# Antibody Fv variants against (S)-ureidoglycine aminohydrolase cupin domain-containing protein

Target, the Cantharellales (S)-ureidoglycine aminohydrolase cupin domain-containing protein: MRGGQLTISWLRITLIAIKLPVTNQINAGAQANFPLPNIGPGAALDDVFTSKDEDKPISGGLFTMVKADEPLVYTYGYHELKIILEGEIHLEDAAKPGEVIKAKAGDVLRIEKGTTVKFTSPTQGKGV

Starting Fv (heavy chain H: and light chain L:, each numbered sequentially; target residues are unprefixed): VH: QVQLQESGPGLVKPSETLSLTCTVSGFSRASFNVHWVRQAPGKGLEWLGVISKFGIADYNTPFTSRLTISVDTSKNQFSLKLSSVTAADTAVYYCARELPNGLEHWGQGTLVTVSS VL: EIVLTQSPDFQSVTPKEKVTITCRASQSVLLNLHWYQQKPDQSPKLLIKHVSQLQSGIPSRFSGSGSGTDFTLTINSLEAEDAATYYCQQLYSTKSTFGQGTKLEIK

Computed backbone of the complex, before any changes:
């Protein structure tokens, strides 16, 4: 019983709470085969899947680098966790010049919202 | 080959709501933020706000009470609504797509005149 | 709010001369300073991202430099087609801002 306010059978909210399930999906072979558009110097990126949760959305995607004459410079408007799948990707926080993180396959990275990062690779690299 | 096109009424009466749509075509899957920028006749660029691929918006401070930016991701359409307009809101309105972290693709702009 | 102040507001220039436009931020924006060109009746066009990264298709006579609060756009040997209004923009804050603009005209 709601405290003093008289709202009989407004349980239509509970009926509306029945939502269609999100279908589980696979993108088979995505590491090798998912096409990635260029986004900057030596860099390509795209989202493979993005959740449909309006409250706490999440995207999972692929990022590649090759050796280039300039770094990819990116300022994060969100928090990101990344695992390196192949090769090497080097990261330098623009606020901490000279402190280069040299990530290789198997490494997991955390990048905080608001960070400006210079990305390079001495050869090539891929992450998710 | 990303293209942006602003659309909406060119004339709005004072005190009413200005409503614009930006349609993005070409490449959409690596969508980054979409910005709204306006330019009053003979004046400079004024940043209005931004919306992320997740539908999270932020606004230029003077506009926080009057401005709403939204997205329909199924249609790659971005909307701007500016309420309680006055003659000072007369401007060319642009939408622009950010690609790490510059406004690389701009629409052609649409003039909105606020007049009785 | 991060205020960007450009200098000069207006400059009349002779072709082949070197032109320097400055942008000063009210607080550090690190590398999040970008330059745009806008010709009459056209949309702005991105010239330089992150202080010094020249965009594809932009002539090499354009360059950018600076860091933190003080930034410079240089046109080395001005061409007649460079007559336009130039804007700096910061994307360091979640609330972006533009400089007031610098208009270049040909003498």
């Amino acid at each position: 019983m709601r405290g003093g306010q008289l709202t009989i059978s407004w349980l239509r909210i509970t009926l509306i709470a029945i939502k269609l399930p999100v279908t589980n999906q696979i993108n088979a072979g995505a590491q090798a085969n998912f096409p990635l558009p260029n986004i900057g110097p030596g860099a390509a990126l795209d989202d493979v899947f993005t959740s449909k949760d309006e409250d706490k959305p999440i995207s999972g995607g692929l990022f590649t680098m090759v050796k280039a004459d300039e770094p990819l410079v990116y300022t994060y408007g969100y928090h990101e966790l990344k695992i390196i799948l192949e090769g090497e990707i080097h990261l330098e926080d623009a606020a901490k010049p000279g402190e280069v993180i040299k990530a290789k396959a198997g490494d997991v990275l955390r990048i905080e919202k608001g960070t400006t990062v210079k990305f390079t690779s001495p050869t090539q690299g891929k992450g998710v | 080959q990303v293209q942006l096109q602003e659309s909406g009424p060119g004339l709005v009466k004072p005190s009413e709501t200005l409503s614009l749509t930006c349609t993005v075509s070409g490449f959409s899957r690596a969508s980054f933020n979409v910005h709204w920028v306006r330019q009053a006749p003979g004046k400079g660029l004024e940043w209005l706000g931004v919306i992320s691929k997740f539908g999270i918006a932020d606004y230029n401070t003077p506009f926080t009470s009057r401005l709403t930016i939204s997205v329909d991701t199924s249609k790659n359409q971005f909307s701007l609504k500016l309420s309680s307009v006055t003659a000072a809101d007369t401007a060319v309105y642009y939408c622009a797509r950010e690609l790490p972290n510059g406004l690389e693709h701009w629409g052609q702009g649409t003039l909105v005149t606020v007049s009785s | 709010e991060i205020v960007l102040t450009q200098s000069p507001d207006f400059q009349s220039v002779t072709p082949k001369e070197k032109v320097t436009i400055t942008c000063r931020a009210s607080q550090s924006v690190l590398l999040n300073l970008h330059w745009y060109q806008q010709k009459p009746d056209q949309s702005p066009k991105l010239l330089i991202k992150h202080v010094s990264q020249l965009q594809s298709g932009i002539p090499s006579r354009f360059s950018g430099s600076g860091s933190g609060t003080d930034f410079t756009l240089t046109i080395n040997s001005l061409e007649a087609e460079d007559a336009a209004t130039y804007y700096c923009q910061q994307l360091y804050s979640t609330k972006s801002t533009f400089g007031q603009g610098t208009k270049l005209e040909i003498k």

Nothing here was measured, and all structures and binding effects are computational predictions.

## H:K53S + L:L31D + L:Q53R

In the starting design, the first incumbent, H:Lys53 formed a salt bridge with Asp47, L:Leu31 rested against Ala94, and L:Gln53 hydrogen-bonded to the Pro71 backbone. The predicted verdict was a severely impaired binder. The variant could not be placed reliably on the target. Losing the salt bridge or putting a charge beside nonpolar Ala94 may have contributed.

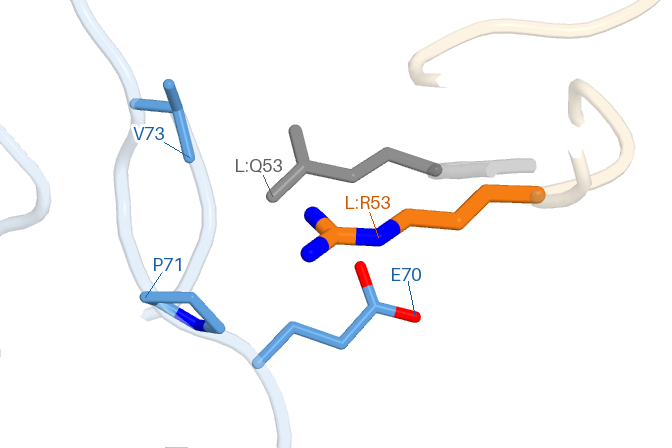
L:Q53R near Glu70, Pro71 and Val73, with the old side chain gray, the new one orange and target residues blue. In every panel, a dashed line is a polar contact in that particular model; some don't hold up in repeat predictions, and the text doesn't count them.

## H:K53Q + L:Q53Y

Neutral glutamine replaced the lysine paired with Asp47, and tyrosine replaced the glutamine bonded to Pro71. This mutant was expected to bind far less avidly than the incumbent. No dependable pose emerged, again suggesting that at least one of these polar contacts mattered.

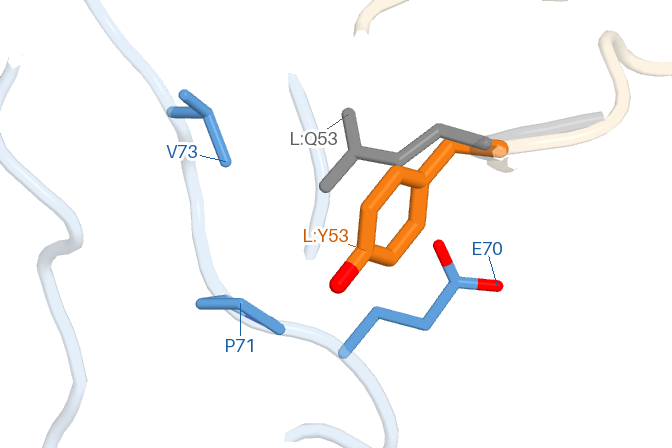
L:Q53Y laid onto the incumbent's pose, beside Glu70, Pro71 and Val73.

## H:F27N + H:P100W

H:Phe27 lay against Pro37, and H:Pro100 in CDR-H3 against Ile39 and Tyr74. Once both changes were introduced, the predicted interaction weakened sharply. The binding geometry became uncertain. Tryptophan may have been too large for the proline's space, while asparagine offered Pro37 less nonpolar surface.

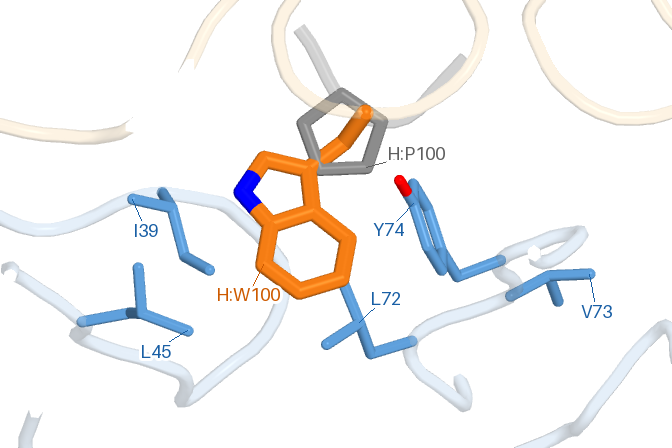
H:P100W among Ile39, Leu45, Val73 and Tyr74.

## H:A30R + L:N32P

H:Ala30 touched Asp46 and bonded to it through its own backbone, while L:Asn32 hydrogen-bonded to Thr75 and Thr116. The computed verdict was an improved binder, and this variant became the incumbent.

H:Arg30 kept the backbone bond, lay along Leu45, Asp46 and Asp47, and added a salt bridge to Asp47 and a hydrogen bond to Tyr78. L:Pro32 only grazed the threonines, but L:Leu30 gained contact with Ala95, and L:Leu31 with Val73 and Thr116. A long cationic side chain plausibly suited the acidic strand, though the light-chain repacking may also have helped.

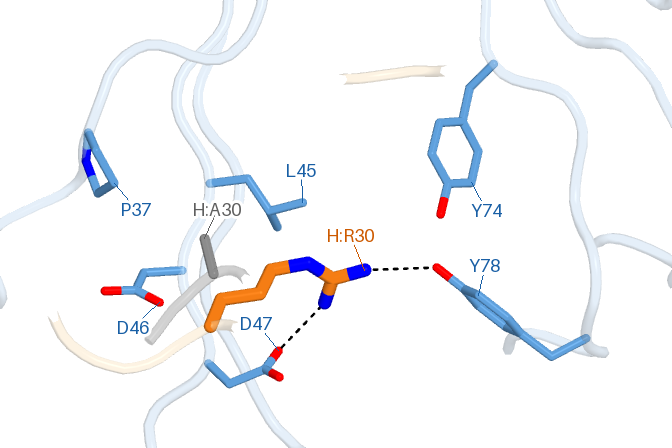
H:A30R with Leu45, Asp46, Asp47 and Tyr78.

## H:R30G + H:N101Q

Glycine removed the side chain reaching Asp47 and Tyr78. Glutamine lengthened H:Asn101, which sat against Tyr74 and Thr75 and bonded to the latter's backbone. The mutant was predicted to bind much less tightly than the incumbent. It had no trustworthy pose, perhaps because the arginine contacts were gone and the longer amide overshot its partner.

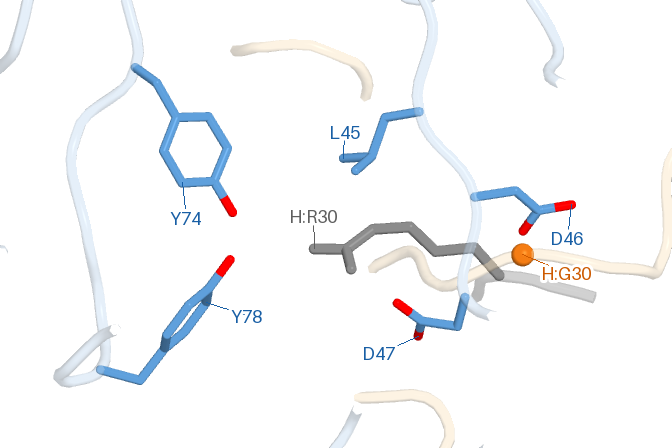
H:R30G superimposed on the incumbent's pose, near Asp46, Asp47 and Tyr78.

## H:R29N + H:R30K + H:F32Y

Within CDR-H1, H:Arg29 contacted Phe34 and the Val48 backbone, H:Arg30 engaged Asp47 and Tyr78, and H:Phe32 covered Ile39 and Leu45. With these changes in place, modelled binding fell steeply. New contacts could not be assigned. Lysine keeps arginine's charge but not its branched hydrogen-bonding group, and a tyrosine hydroxyl may have suited the aliphatic patch poorly.

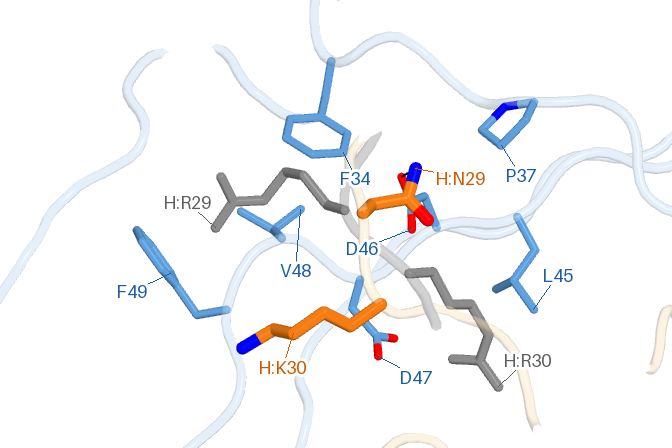
H:R30K and H:R29N beside Phe34, Asp46, Asp47 and Val48.

## H:R30G + H:L99I

H:Arg30, the partner of Asp47 and Tyr78, became glycine, and H:Leu99, which leaned on Ile39, became its beta-branched isomer. The prediction was a greatly impaired binder, with no settled position on the target. Loss of the arginine seemed the likelier cause, although the leucine change was not examined separately.

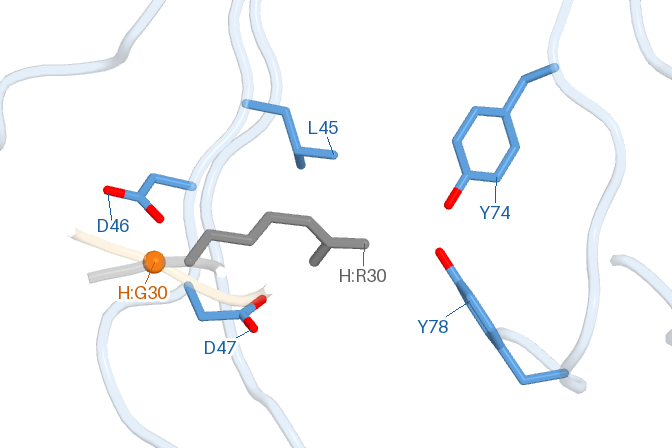
H:R30G with Leu45, Asp47, Tyr74 and Tyr78.

## H:S28G + H:N101S + L:L30N

H:Ser28 hydrogen-bonded to Asp46, H:Asn101 to the Thr75 backbone, and L:Leu30 touched Ala95. This variant was expected to hold the target far more weakly than the incumbent. Its placement was unresolved. Each change could have cost a contact, since glycine lacks the hydroxyl, serine has less reach than asparagine, and asparagine is more polar than leucine.

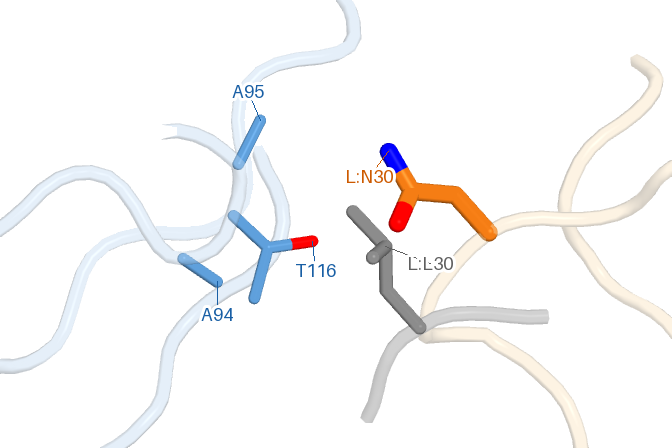
L:L30N next to Ala94, Ala95 and Thr116.

## H:F54E + H:N101S + L:L30N

The same changes facing Thr75 and Ala95 were combined with replacement of H:Phe54, whose ring lay on Thr50, Pro57 and Ile58. Once they were made, the computed interaction weakened greatly, leaving no credible pose. Glutamate was probably a poor match for that largely nonpolar surface, but the other two changes might have sufficed.

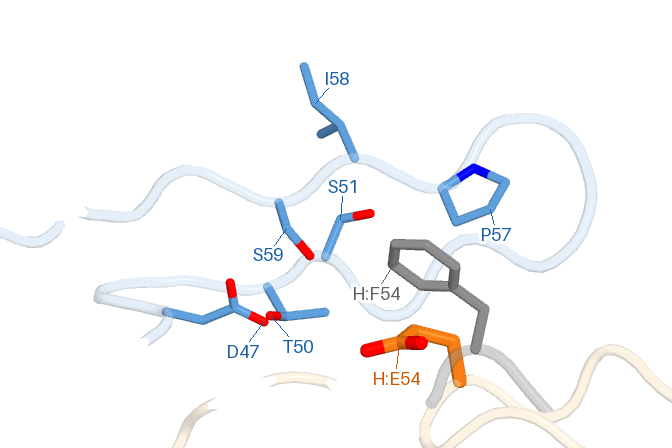
H:F54E overlaid on the incumbent's pose, near Thr50, Pro57 and Ile58.

## H:R29L + L:P32H + L:Q53I

H:Arg29 met Phe34 and bonded to the Val48 backbone, L:Pro32 skimmed Thr75 and Thr116, and L:Gln53 bonded to the Pro71 backbone. The modelled verdict was a heavily impaired binder. No clear arrangement was obtained. Aliphatic side chains cannot make those hydrogen bonds, and histidine may have crowded the threonines.

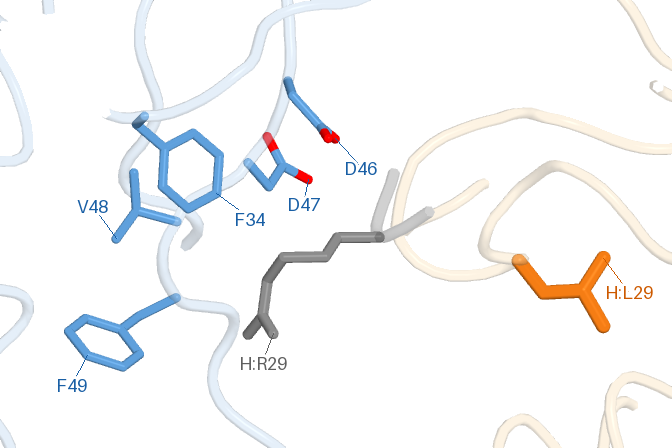
H:R29L mapped onto the incumbent's pose, with Phe34, Asp46 and Val48.

## H:K53H + H:F54N + L:L30S

H:Lys53 paired with Asp47 and bonded to Ser59, H:Phe54 covered Thr50, Pro57 and Ile58, and L:Leu30 met Ala95. The mutant was predicted to bind far less avidly than the incumbent. It could not be positioned with confidence. Mostly neutral histidine would be a weak substitute in a salt bridge, and the smaller polar residues probably gave up packing.

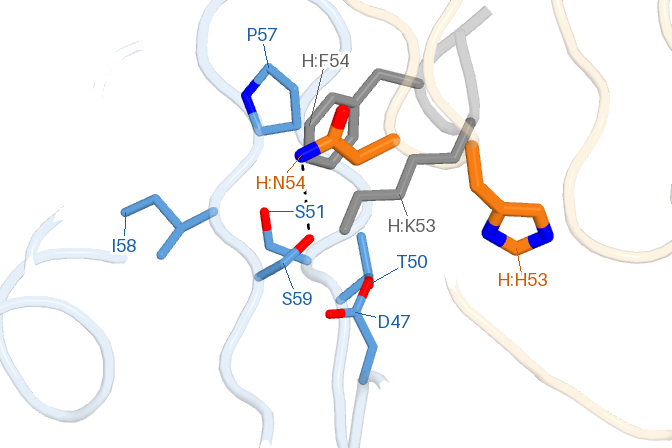
H:F54N and H:K53H facing Asp47, Thr50, Pro57, Ile58 and Ser59.

## H:R30K + H:F54T + L:H50R

These changes replaced the arginine at Asp47, the ring over Pro57 and Ile58, and L:His50, which rested on Val73. With all three introduced, predicted affinity dropped sharply, and the pose was indeterminate. Keeping a positive charge at H:30 was insufficient in this combination, though the lost ring or the new charge beside Val73 could equally have been responsible.

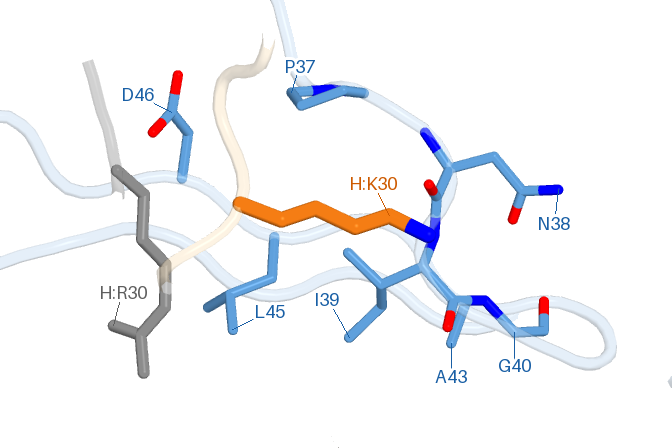
H:R30K laid onto the incumbent's pose, near Pro37, Ile39, Leu45 and Asp46.

## H:R30T + H:L99F + L:H50L

H:Arg30 spanned Leu45 to Asp47 and reached Tyr78, H:Leu99 touched Ile39, and L:His50 touched Val73. The computed result was a much poorer binder with no reliable pose. Threonine could not supply the salt bridge, and the two hydrophobic replacements may have had unsuitable shapes.

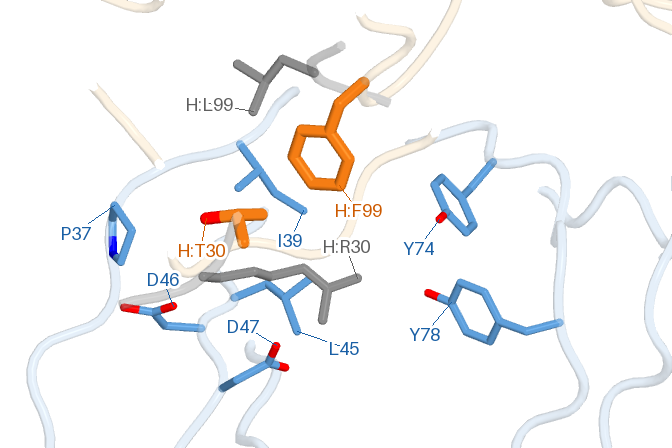
H:R30T and H:L99F with Ile39, Leu45, Asp47 and Tyr78.

## H:G55R + L:P32S + L:L91A

Neither H:Gly55 nor L:Leu91 contacted the target consistently, and L:Pro32 only brushed Thr75 and Thr116. This mutant was expected to bind more avidly than the incumbent and replaced it, carrying all three changes forward.

H:Arg55 lay against Lys52 and hydrogen-bonded to its backbone, L:Ser32 bonded to Thr75, and L:Ala91 grazed Thr75. H:Phe54 gained contact with Ser59, while H:Arg30 lost its backbone bond to Asp46. The added contacts plausibly outweighed that loss, but no single change could be credited.

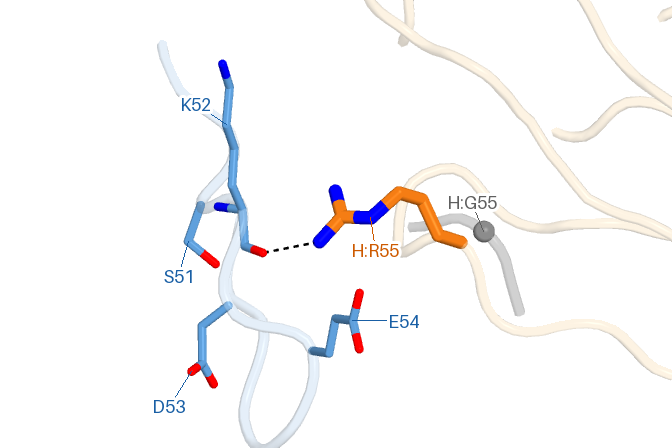
H:G55R beside Ser51, Lys52, Asp53 and Glu54.

## H:S31L + H:I56K + L:A91N

All three original residues made only glancing contacts: H:Ser31 with Asp46 and Asp47, H:Ile56 with Pro57, and L:Ala91 with Thr75. Once the changes were introduced, the predicted interaction strengthened, and the variant became the incumbent.

H:Leu31 and L:Asn91 had no lasting target contact, and H:Lys56 merely skimmed Glu54, Asp55 and Pro57. Attraction to that acidic loop may have helped, but the contacts did not explain the gain.

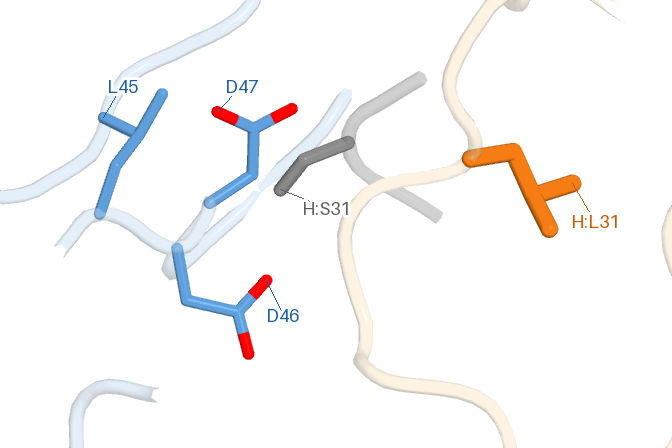
H:S31L near Leu45, Asp46 and Asp47.

## H:F54W + H:L99K + L:S32R

H:Phe54 sat among Thr50, Pro57, Ile58, Ser59 and Tyr78, H:Leu99 met Ile39, and L:Ser32 now touched Thr75 only lightly. The mutant was predicted to bind far less tightly, so the incumbent stayed.

The pose shifted. H:Trp54 retained only Pro57, H:Lys99 had no stable partner, and L:Arg32 contacted Thr75 and bonded to the Gly114 backbone. H:Leu31 reached Thr50, and L:His50 reached Tyr74 and Thr75. However, H:Lys53 lost its Asp47 salt bridge, H:Arg55 its Lys52 bond, and H:Pro100 its Ile39 contact. Added bulk, or a charge beside Ile39, may have displaced the Fv.

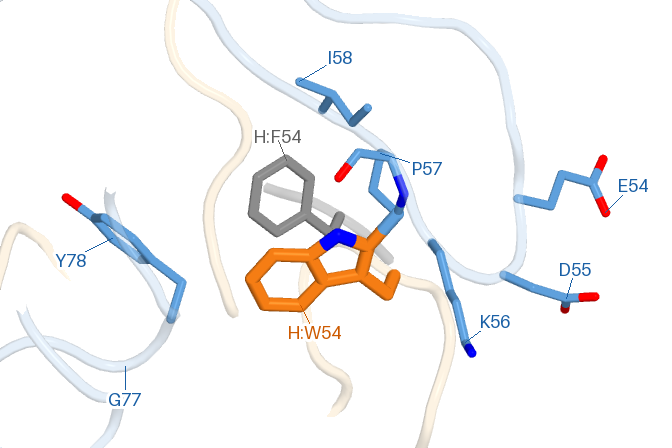
H:F54W with Asp55, Pro57, Ile58 and Tyr78.

## H:A30R + H:S31L + H:G55R + H:I56K + L:N32S + L:L91N

The highest-ranked variant carried these changes from the starting Fv and was predicted to bind far better than it.

Sequence: VH: QVQLQESGPGLVKPSETLSLTCTVSGFSRRLFNVHWVRQAPGKGLEWLGVISKFRKADYNTPFTSRLTISVDTSKNQFSLKLSSVTAADTAVYYCARELPNGLEHWGQGTLVTVSS VL: EIVLTQSPDFQSVTPKEKVTITCRASQSVLLSLHWYQQKPDQSPKLLIKHVSQLQSGIPSRFSGSGSGTDFTLTINSLEAEDAATYYCQQNYSTKSTFGQGTKLEIK

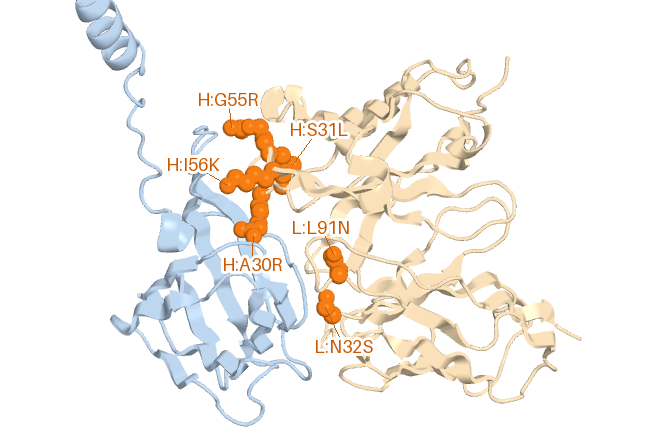
The whole final complex, with the target pale blue, the Fv pale orange and side chains differing from the start shown as orange spheres.

## What the predictions favored

Around Asp46 and Asp47, the predictions favored long, positive side chains. H:Arg30 and H:Lys53 both paired with Asp47, the former also bonding to Tyr74 and Tyr78 and the latter to Ser59. In the final complex, H:Arg29 lay on Phe34, and both it and H:Arg30 made backbone bonds to Asp46. Basic residues at H:55 and H:56 also accompanied gains.

Nonpolar surfaces were best served by closely fitting residues: H:Phe32, H:Leu99 and H:Pro100 around Ile39, H:Phe54 over Pro57 and Ile58, and L:Leu30, L:Leu31 and L:His50 across Ala95, Ala94 and Val73. The amides of H:Asn101 and L:Gln53 supplied hydrogen bonds to the Thr75 and Pro71 backbones.

The predictions disfavored variants that replaced H:Arg30 (even with lysine), H:Lys53, H:Phe54 or either amide, put charges on nonpolar patches, or placed a bulky residue at L:32, where proline and serine were accommodated. Because every variant combined changes, these position-by-position preferences remain inferences.